# Mutating a minibinder against a DUF2769 protein

The target was a DUF2769 domain-containing protein from Methanomicrobiales.

Target sequence: MDKFEQFAQDLMQMPLAARIDALKAERAKCICMNCPTYTKCAENFDQGFFCFTGMSIICIDHEVECLCPKCPVPQDTGLKHTAFYCTRGNEKERRYDQSLAGKEK

Starting binder sequence: PSLEEVAERVARLAEEKGERRIMKKLYRYLVLNFLPDEEIDEFMKHEENPNEKHLLRLFRRIIKIGSEEEKREFRKILERVLEHLESQ

Modelled complex:
């Protein structure tokens, strides 16, 4: 069990109110709105925190530059994928794809 | 319009316009982020090229099992996609 899996397990063992507060604390550290890849469309729909909320379906469709390596959220939560969650998927989405790659024969 | 009506319009319009990339991204996103973990593998069988019927099955499942908060988020996602499709 890695750091992210432990973090997720700990969240699910918390009362709902504590879980919401913990996620709000991490989202407050989010720097997606400052990223060159972030768009006005994403801002208009209050999108962000893509490493947890998931890939942008419409608003962000090309990569410019990624600030995730400088963001504290991945380090605080043990995320293994280091860049472009907004265009390539959140941690859960990308871990699913890794599991499929290991199972293909 | 009802959540079901929005969902049906999104699936139909995406299919009619041949928006394969959006359909795949939307399908994958919703399966991985809105379905219970034990249901993911079954729905992901169609993730490579979901058609209108695959989308509708997924959307109806989310409407059936989703909490009010999850359905509210689902509606927001669908409305954003619909707005995009209609602007094409």
């Amino acid at each position: 069990m890695d750091k992210f899996e432990q973090f997720a397990q700990d969240l699910m063992q918390m009362p709902l109110a504590a879980r919401i507060d913990a996620l709000k604390a991490e989202r407050a550290k989010c720097i997606c709105m400052n990223c060159p890849t972030y768009t006005k469309c994403a801002e208009n729909f209050d999108q962000g925190f893509f490493c947890f909320t998931g890939m942008s379906i419409i608003c962000i469709d090309h990569e410019v530059e990624c600030l995730c390596p400088k963001c504290p959220v991945p380090q605080d939560t043990g995320l293994k994928h280091t860049a472009f969650y907004c265009t390539r998927g959140n941690e859960k989405e990308r871990r699913y794809d890794q599991s499929l790659a290991g199972k293909e024969k | 319009p009802s959540l079901e009506e929005v969902a049906e319009r999104v699936a139909r319009l995406a299919e009619e316009k041949g928006e394969r990339r959006i359909m795949k991204k939307l399908y994958r996103y919703l399966v991985l982020n809105f379905l219970p973990d034990e249901e993911i593998d079954e729905f992901m069988k169609h993730e490579e090229n979901p058609n209108e019927k695959h989308l509708l099955r997924l959307f109806r499942r989310i409407i059936k099992i989703g909490s009010e908060e999850e359905k509210r988020e689902f509606r927001k996602i669908l409305e954003r996609v619909l707005e995009h499709l209609e602007s094409q």

The structures and binding effects described here may be plausible, but all were computed and none was measured.

## 1. N33H

Binder N33, on helix 2, hydrogen-bonded to target N90 and E93. With histidine in its place, predicted affinity was essentially unchanged, and the starting design remained the running best. H33 lay against target E93 and kept that hydrogen bond, but not the one to N90. Binder R21 gained a salt bridge to target D61 while binder D37 lost one to target K92, so gains and losses may have cancelled.

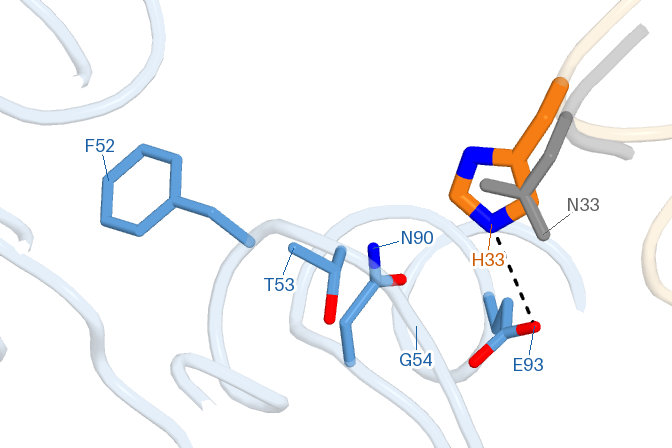
N33H near target T53, N90 and E93, with the old side chain gray, the new one orange and target residues blue. Here and below, any dashes link polar atoms that lie close in one sampled model; some don't hold up in repeat predictions, and the text doesn't count them.

## 2. K25R

This mutant put arginine in place of binder K25, which rested on target M55 and I57 from helix 2. The mutation was expected neither to help nor to hurt, and it was not kept. R25 retained those contacts, reached target D61 and hydrogen-bonded to the backbone of target S56 and I60. Either long, positively charged side chain apparently suited this loop.

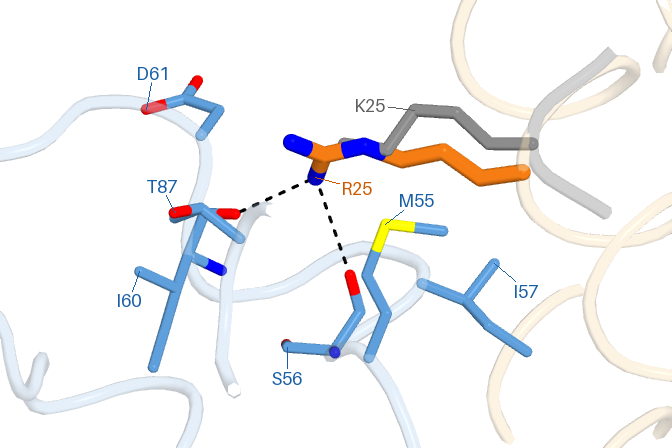
K25R beside target M55, S56, I57, I60 and D61.

## 3. L32R and N33L

Two neighbors on helix 2 changed together. Binder L32 had leaned on target E93 and Y96, with its backbone hydrogen-bonded to target K92, while binder N33 had bonded to target N90 and E93. Predicted affinity decreased sharply, and both mutations were dropped. The complex could not be modelled reliably, leaving no new contacts to inspect. Putting a charge at a hydrophobic contact while removing a polar partner next door may have spoiled the fit, but neither mutation could be blamed alone.

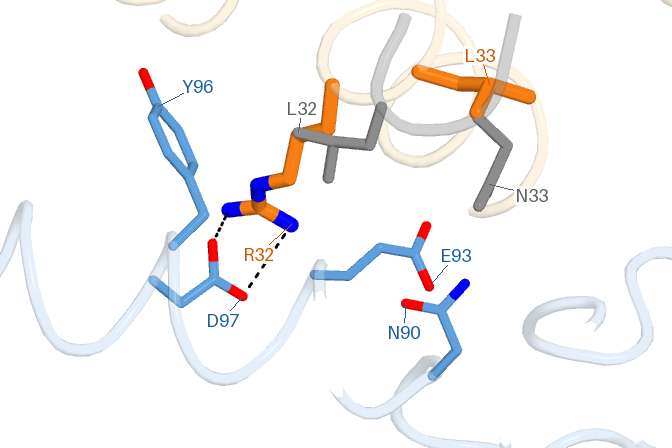
L32R and N33L with target N90, E93, Y96 and D97.

## 4. H84I

On helix 5, binder H84 touched target I58. Replacing it with isoleucine was expected to hurt binding, so histidine stayed. I84 met both F45 and I58 of the target, a seemingly reasonable hydrophobic match, and the contacts did not explain the loss.

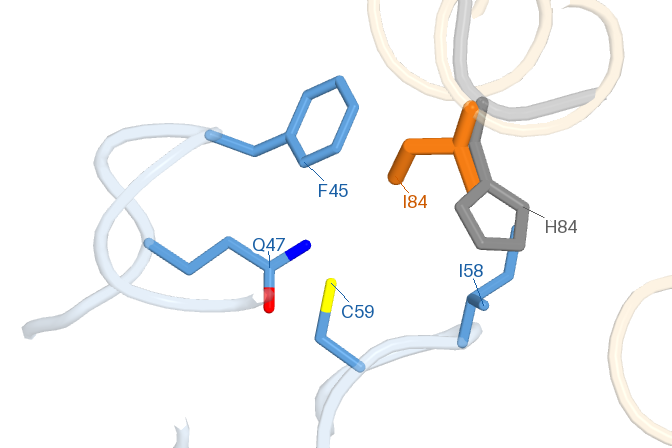
H84I near target F45 and I58, with the old binder laid onto the new pose.

## 5. L32F

Binder L32, lying against target E93 and Y96, was now changed on its own to phenylalanine. Predicted affinity increased, and this mutant became the running best. F32 spread across target K92, E93 and Y96, where a broad ring probably covered the tyrosine and the aliphatic stems of the charged residues better than leucine had. Its neighbors adjusted too: binder R28 gained a salt bridge to target E93, and binder N33 traded its bonds to target N90 and E93 for one to the backbone of target T53.

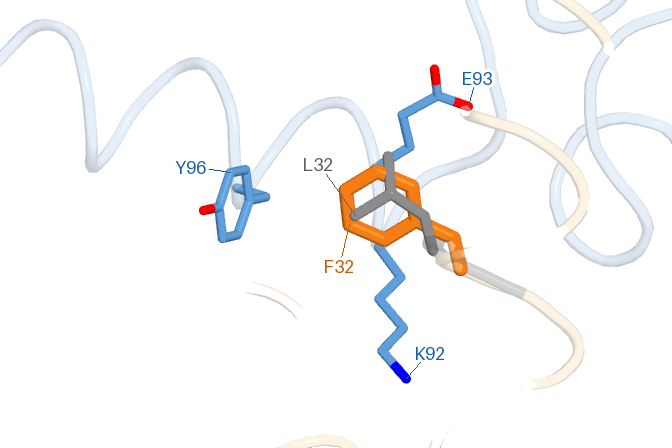
L32F among target K92, E93 and Y96.

## 6. K25F

In the running best, binder K25 lay along target M55 and I57 and formed a salt bridge with target D61. Phenylalanine here caused a large decrease in predicted affinity and was discarded. F25 touched only target M55, and binder L26 also lost its hold on target I57. The site seemed to need a flexible chain with a positive tip, which a rigid, neutral ring could not provide.

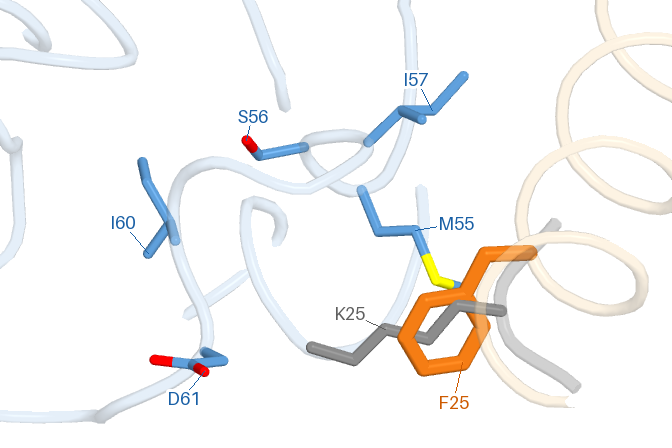
K25F beside target M55, I57 and D61.

## 7. Y29F

This mutation removed the hydroxyl from binder Y29, a helix 2 residue that contacted target T53, G54 and I57 and hydrogen-bonded to the T53 backbone. Predicted affinity held steady, and the running best kept its tyrosine. F29 stayed against target G54 and I57 but let go of T53, suggesting that the hydrogen bond had brought little net benefit.

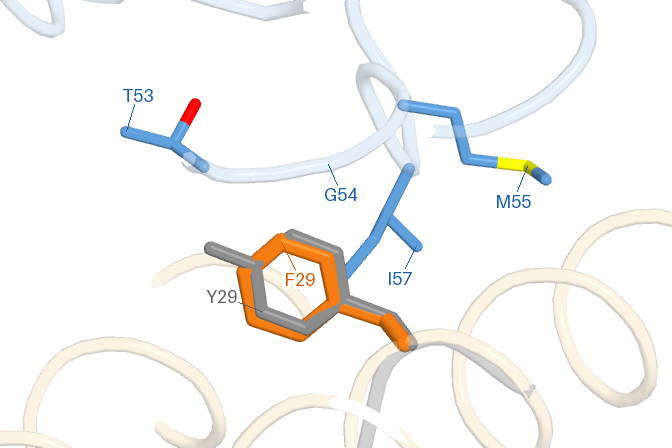
Y29F with target T53, G54, M55 and I57.

## 8. K25R and F32I

Arginine replaced binder K25, the partner of target M55, I57 and D61, while isoleucine replaced binder F32, which covered target K92, E93 and Y96. Together they were expected to hurt, and neither was carried forward. R25 hydrogen-bonded to the backbone of target I60 but made no salt bridge to D61. I32 touched the same residues as the ring had, while binder R28 lost its salt bridge to target E93. Because K25R alone had been neutral in the starting design, the smaller, branched side chain at 32 was the likelier cause, though it was not tested separately.

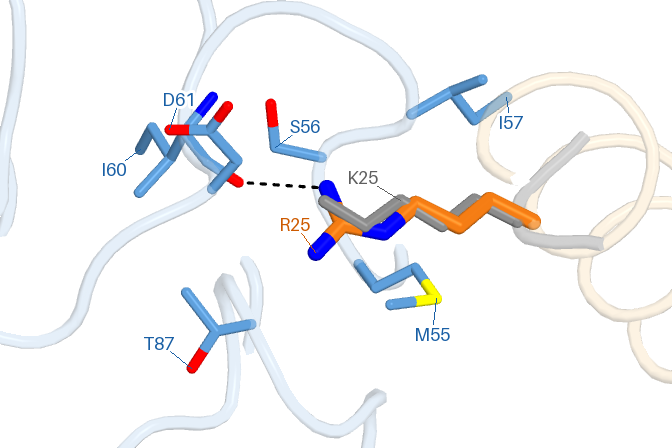
K25R, from the double mutant, near target M55, I57, I60 and D61.

## 9. R80M

Binder R80, on helix 5, leaned on target F45. Changing it to methionine increased predicted affinity, and R80M joined L32F in the running best. M80 kept the contact with target F45 and added target I57 and I58. A flexible, uncharged side chain probably suited this hydrophobic cluster better than arginine, whose charge is costly to bury.

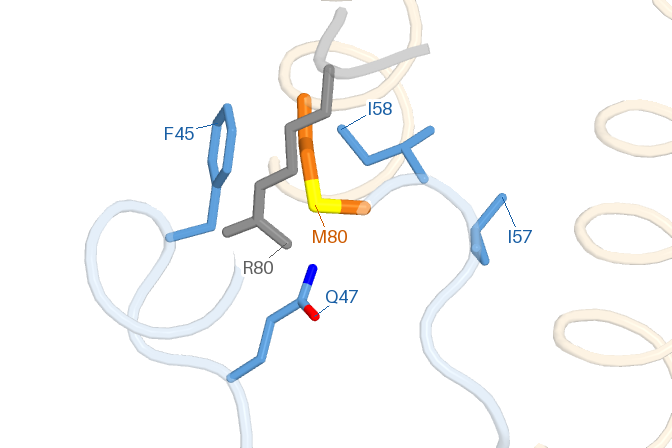
R80M among target F45, Q47, I57 and I58.

## 10. K25R

Binder K25 still contacted target M55 and I57 and paired with D61 when arginine was tried in this newer background. There was no appreciable change in predicted affinity, so lysine remained. R25 preserved the salt bridge this time and added hydrogen bonds to the backbone of target S56 and I60. Those bonds may only have repaid the cost of displacing water.

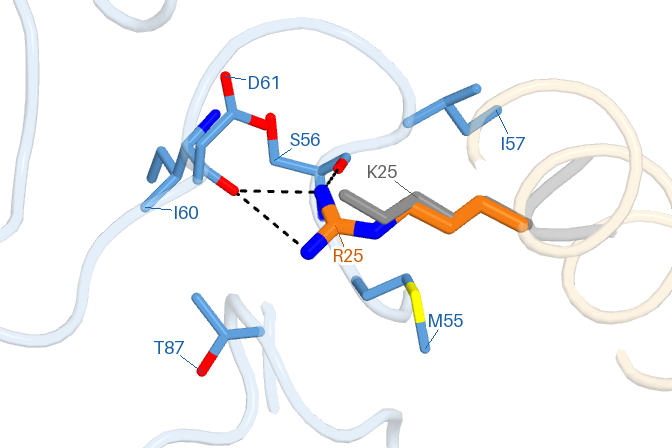
K25R with target M55, S56, I57, I60 and D61.

## 11. R21H

Histidine replaced binder R21, a helix 2 residue that only grazed target D61. Predicted affinity stayed about level, and the mutation was left behind. H21 made no lasting contact with the target, as might be expected of a position at the rim that contributed little.

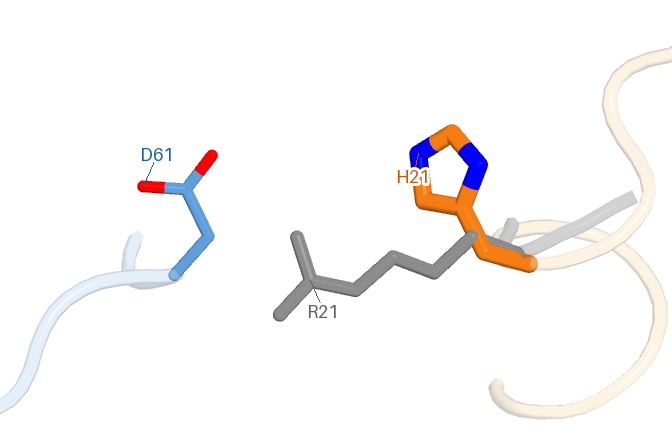
R21H shown with target D61.

## 12. I77S

Binder I77, on helix 5, made only glancing contact with target I57. Shrinking it to serine was expected to make little difference, and the running best stood. S77 had no stable target partner, while binder V81 settled against target I57, perhaps making up for the small loss of hydrophobic surface.

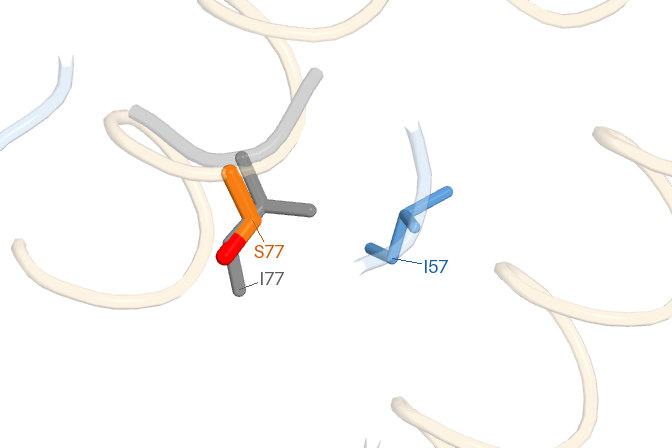
I77S shown with target I57.

## 13. I22Y

On helix 2, binder I22 sat at the edge of target I57 and I58. Predicted affinity decreased when it became tyrosine, so isoleucine was retained. Y22 contacted target I58 and D61 and hydrogen-bonded to the latter, but binder E83 came away from target F45. The larger ring may have gained its local contacts by disturbing how helix 5 was seated.

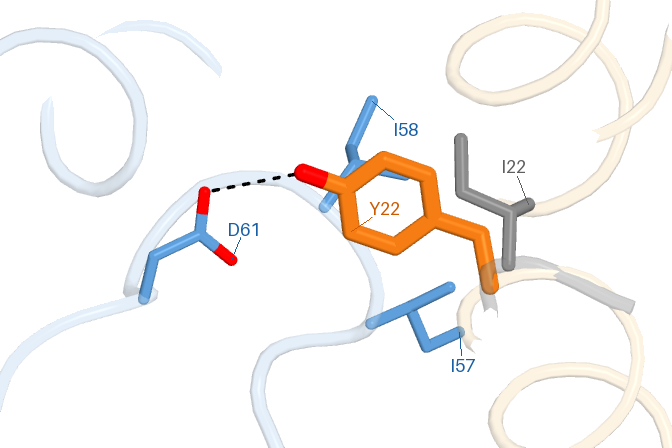
I22Y beside target I57, I58 and D61.

## 14. V81F

This mutant enlarged binder V81, which lightly brushed target I57 and I58 from helix 5, to phenylalanine. The change was expected to hurt and was not adopted. F81 pressed against target I58 with no contacts lost elsewhere, so the contacts offered no clear explanation. The ring may simply have been too bulky for the space.

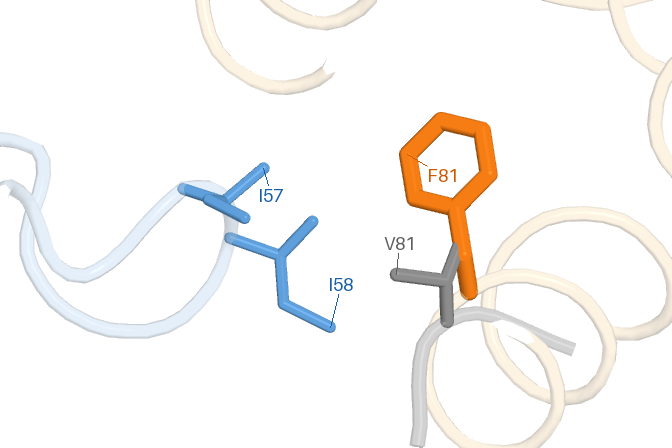
V81F beside target I57 and I58.

## 15. F32Y

Here a hydroxyl was added to binder F32, the ring lying across target K92, E93 and Y96. The result was a decrease in predicted affinity, and the running best was unchanged. Y32 stayed on target E93 and Y96 and hydrogen-bonded to target D97, but held K92 only through a backbone hydrogen bond. Binder M44 also lost contact with target Y96. Satisfying the hydroxyl may have drawn the ring out of its better packing position.

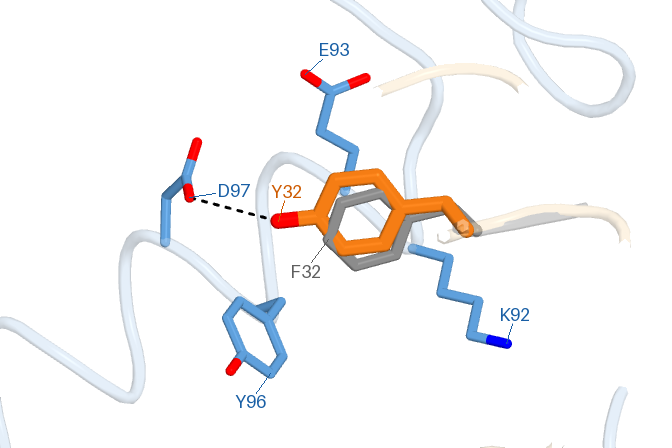
F32Y among target K92, E93, Y96 and D97.

## 16. Y29V and F32W

Binder Y29, which touched target T53, G54 and I57, shrank to valine, while binder F32, on target K92, E93 and Y96, grew to tryptophan. The pair was expected to help, and this mutant became the running best. V29 nestled against target M55 and I57, and W32 kept the partners of F32. Binder R28 and N33 made new packing contacts with target M55 and T53, respectively, as did binder I22 with target I58. A smaller residue at 29 may have let the helix settle while the indole covered more surface one turn away, but neither mutation was tested alone.

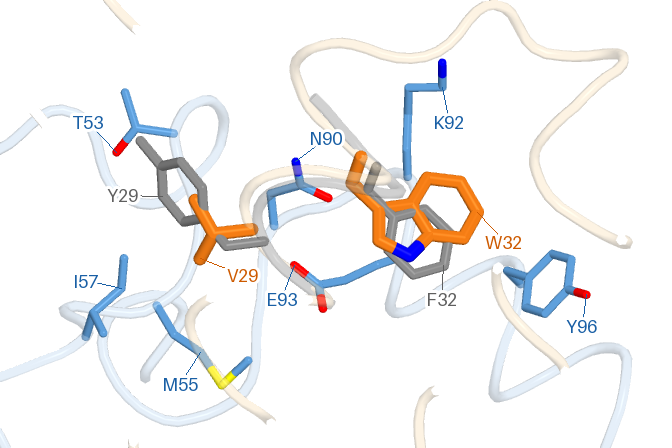
Y29V and F32W with target T53, M55, I57, K92, E93 and Y96.

## The overall best design and what the target favored

The best design carried Y29V, L32W (by way of phenylalanine) and R80M, and its predicted affinity was far higher than that of the start.

Final binder sequence: PSLEEVAERVARLAEEKGERRIMKKLYRVLVWNFLPDEEIDEFMKHEENPNEKHLLRLFRRIIKIGSEEEKREFRKILEMVLEHLESQ

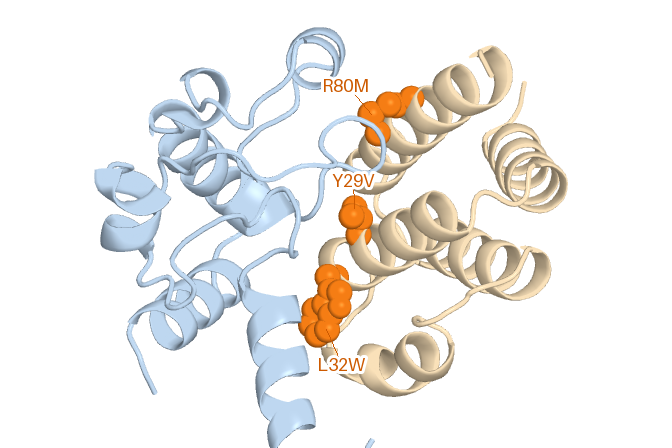
The whole final complex, with the target pale blue, the binder pale orange and the side chains that differ from the start as orange spheres.

The predictions favored a binder that covered two patches on the target. On the helical patch of K92, E93 and Y96, they preferred a large aromatic residue at binder position 32: phenylalanine, or better, tryptophan together with valine at 29. Around it in the final model, binder R28 formed salt bridges with target E93 and D97, binder D37 paired with target K92, and binder I40, D41 and M44 gathered around target Y96.

On the hydrophobic patch of target F45, M55, I57 and I58, the predictions favored methionine over arginine at binder position 80, modest aliphatic side chains at 22 and 81, and histidine over isoleucine at 84. Binder position 25 did best with lysine or arginine, each able to lie along target M55 and I57 and carry a positive charge toward D61. Binder positions 21 and 77 tolerated the mutations tried.

The predictions argued against the aromatic rings tried at binder positions 22, 25 and 81, against tyrosine at 32, and against the combinations L32R with N33L and K25R with F32I. Extra hydrogen bonds did not by themselves raise predicted affinity. The gains came with nonpolar side chains that appeared to fit the surface, while the charge at binder position 25 stayed in place.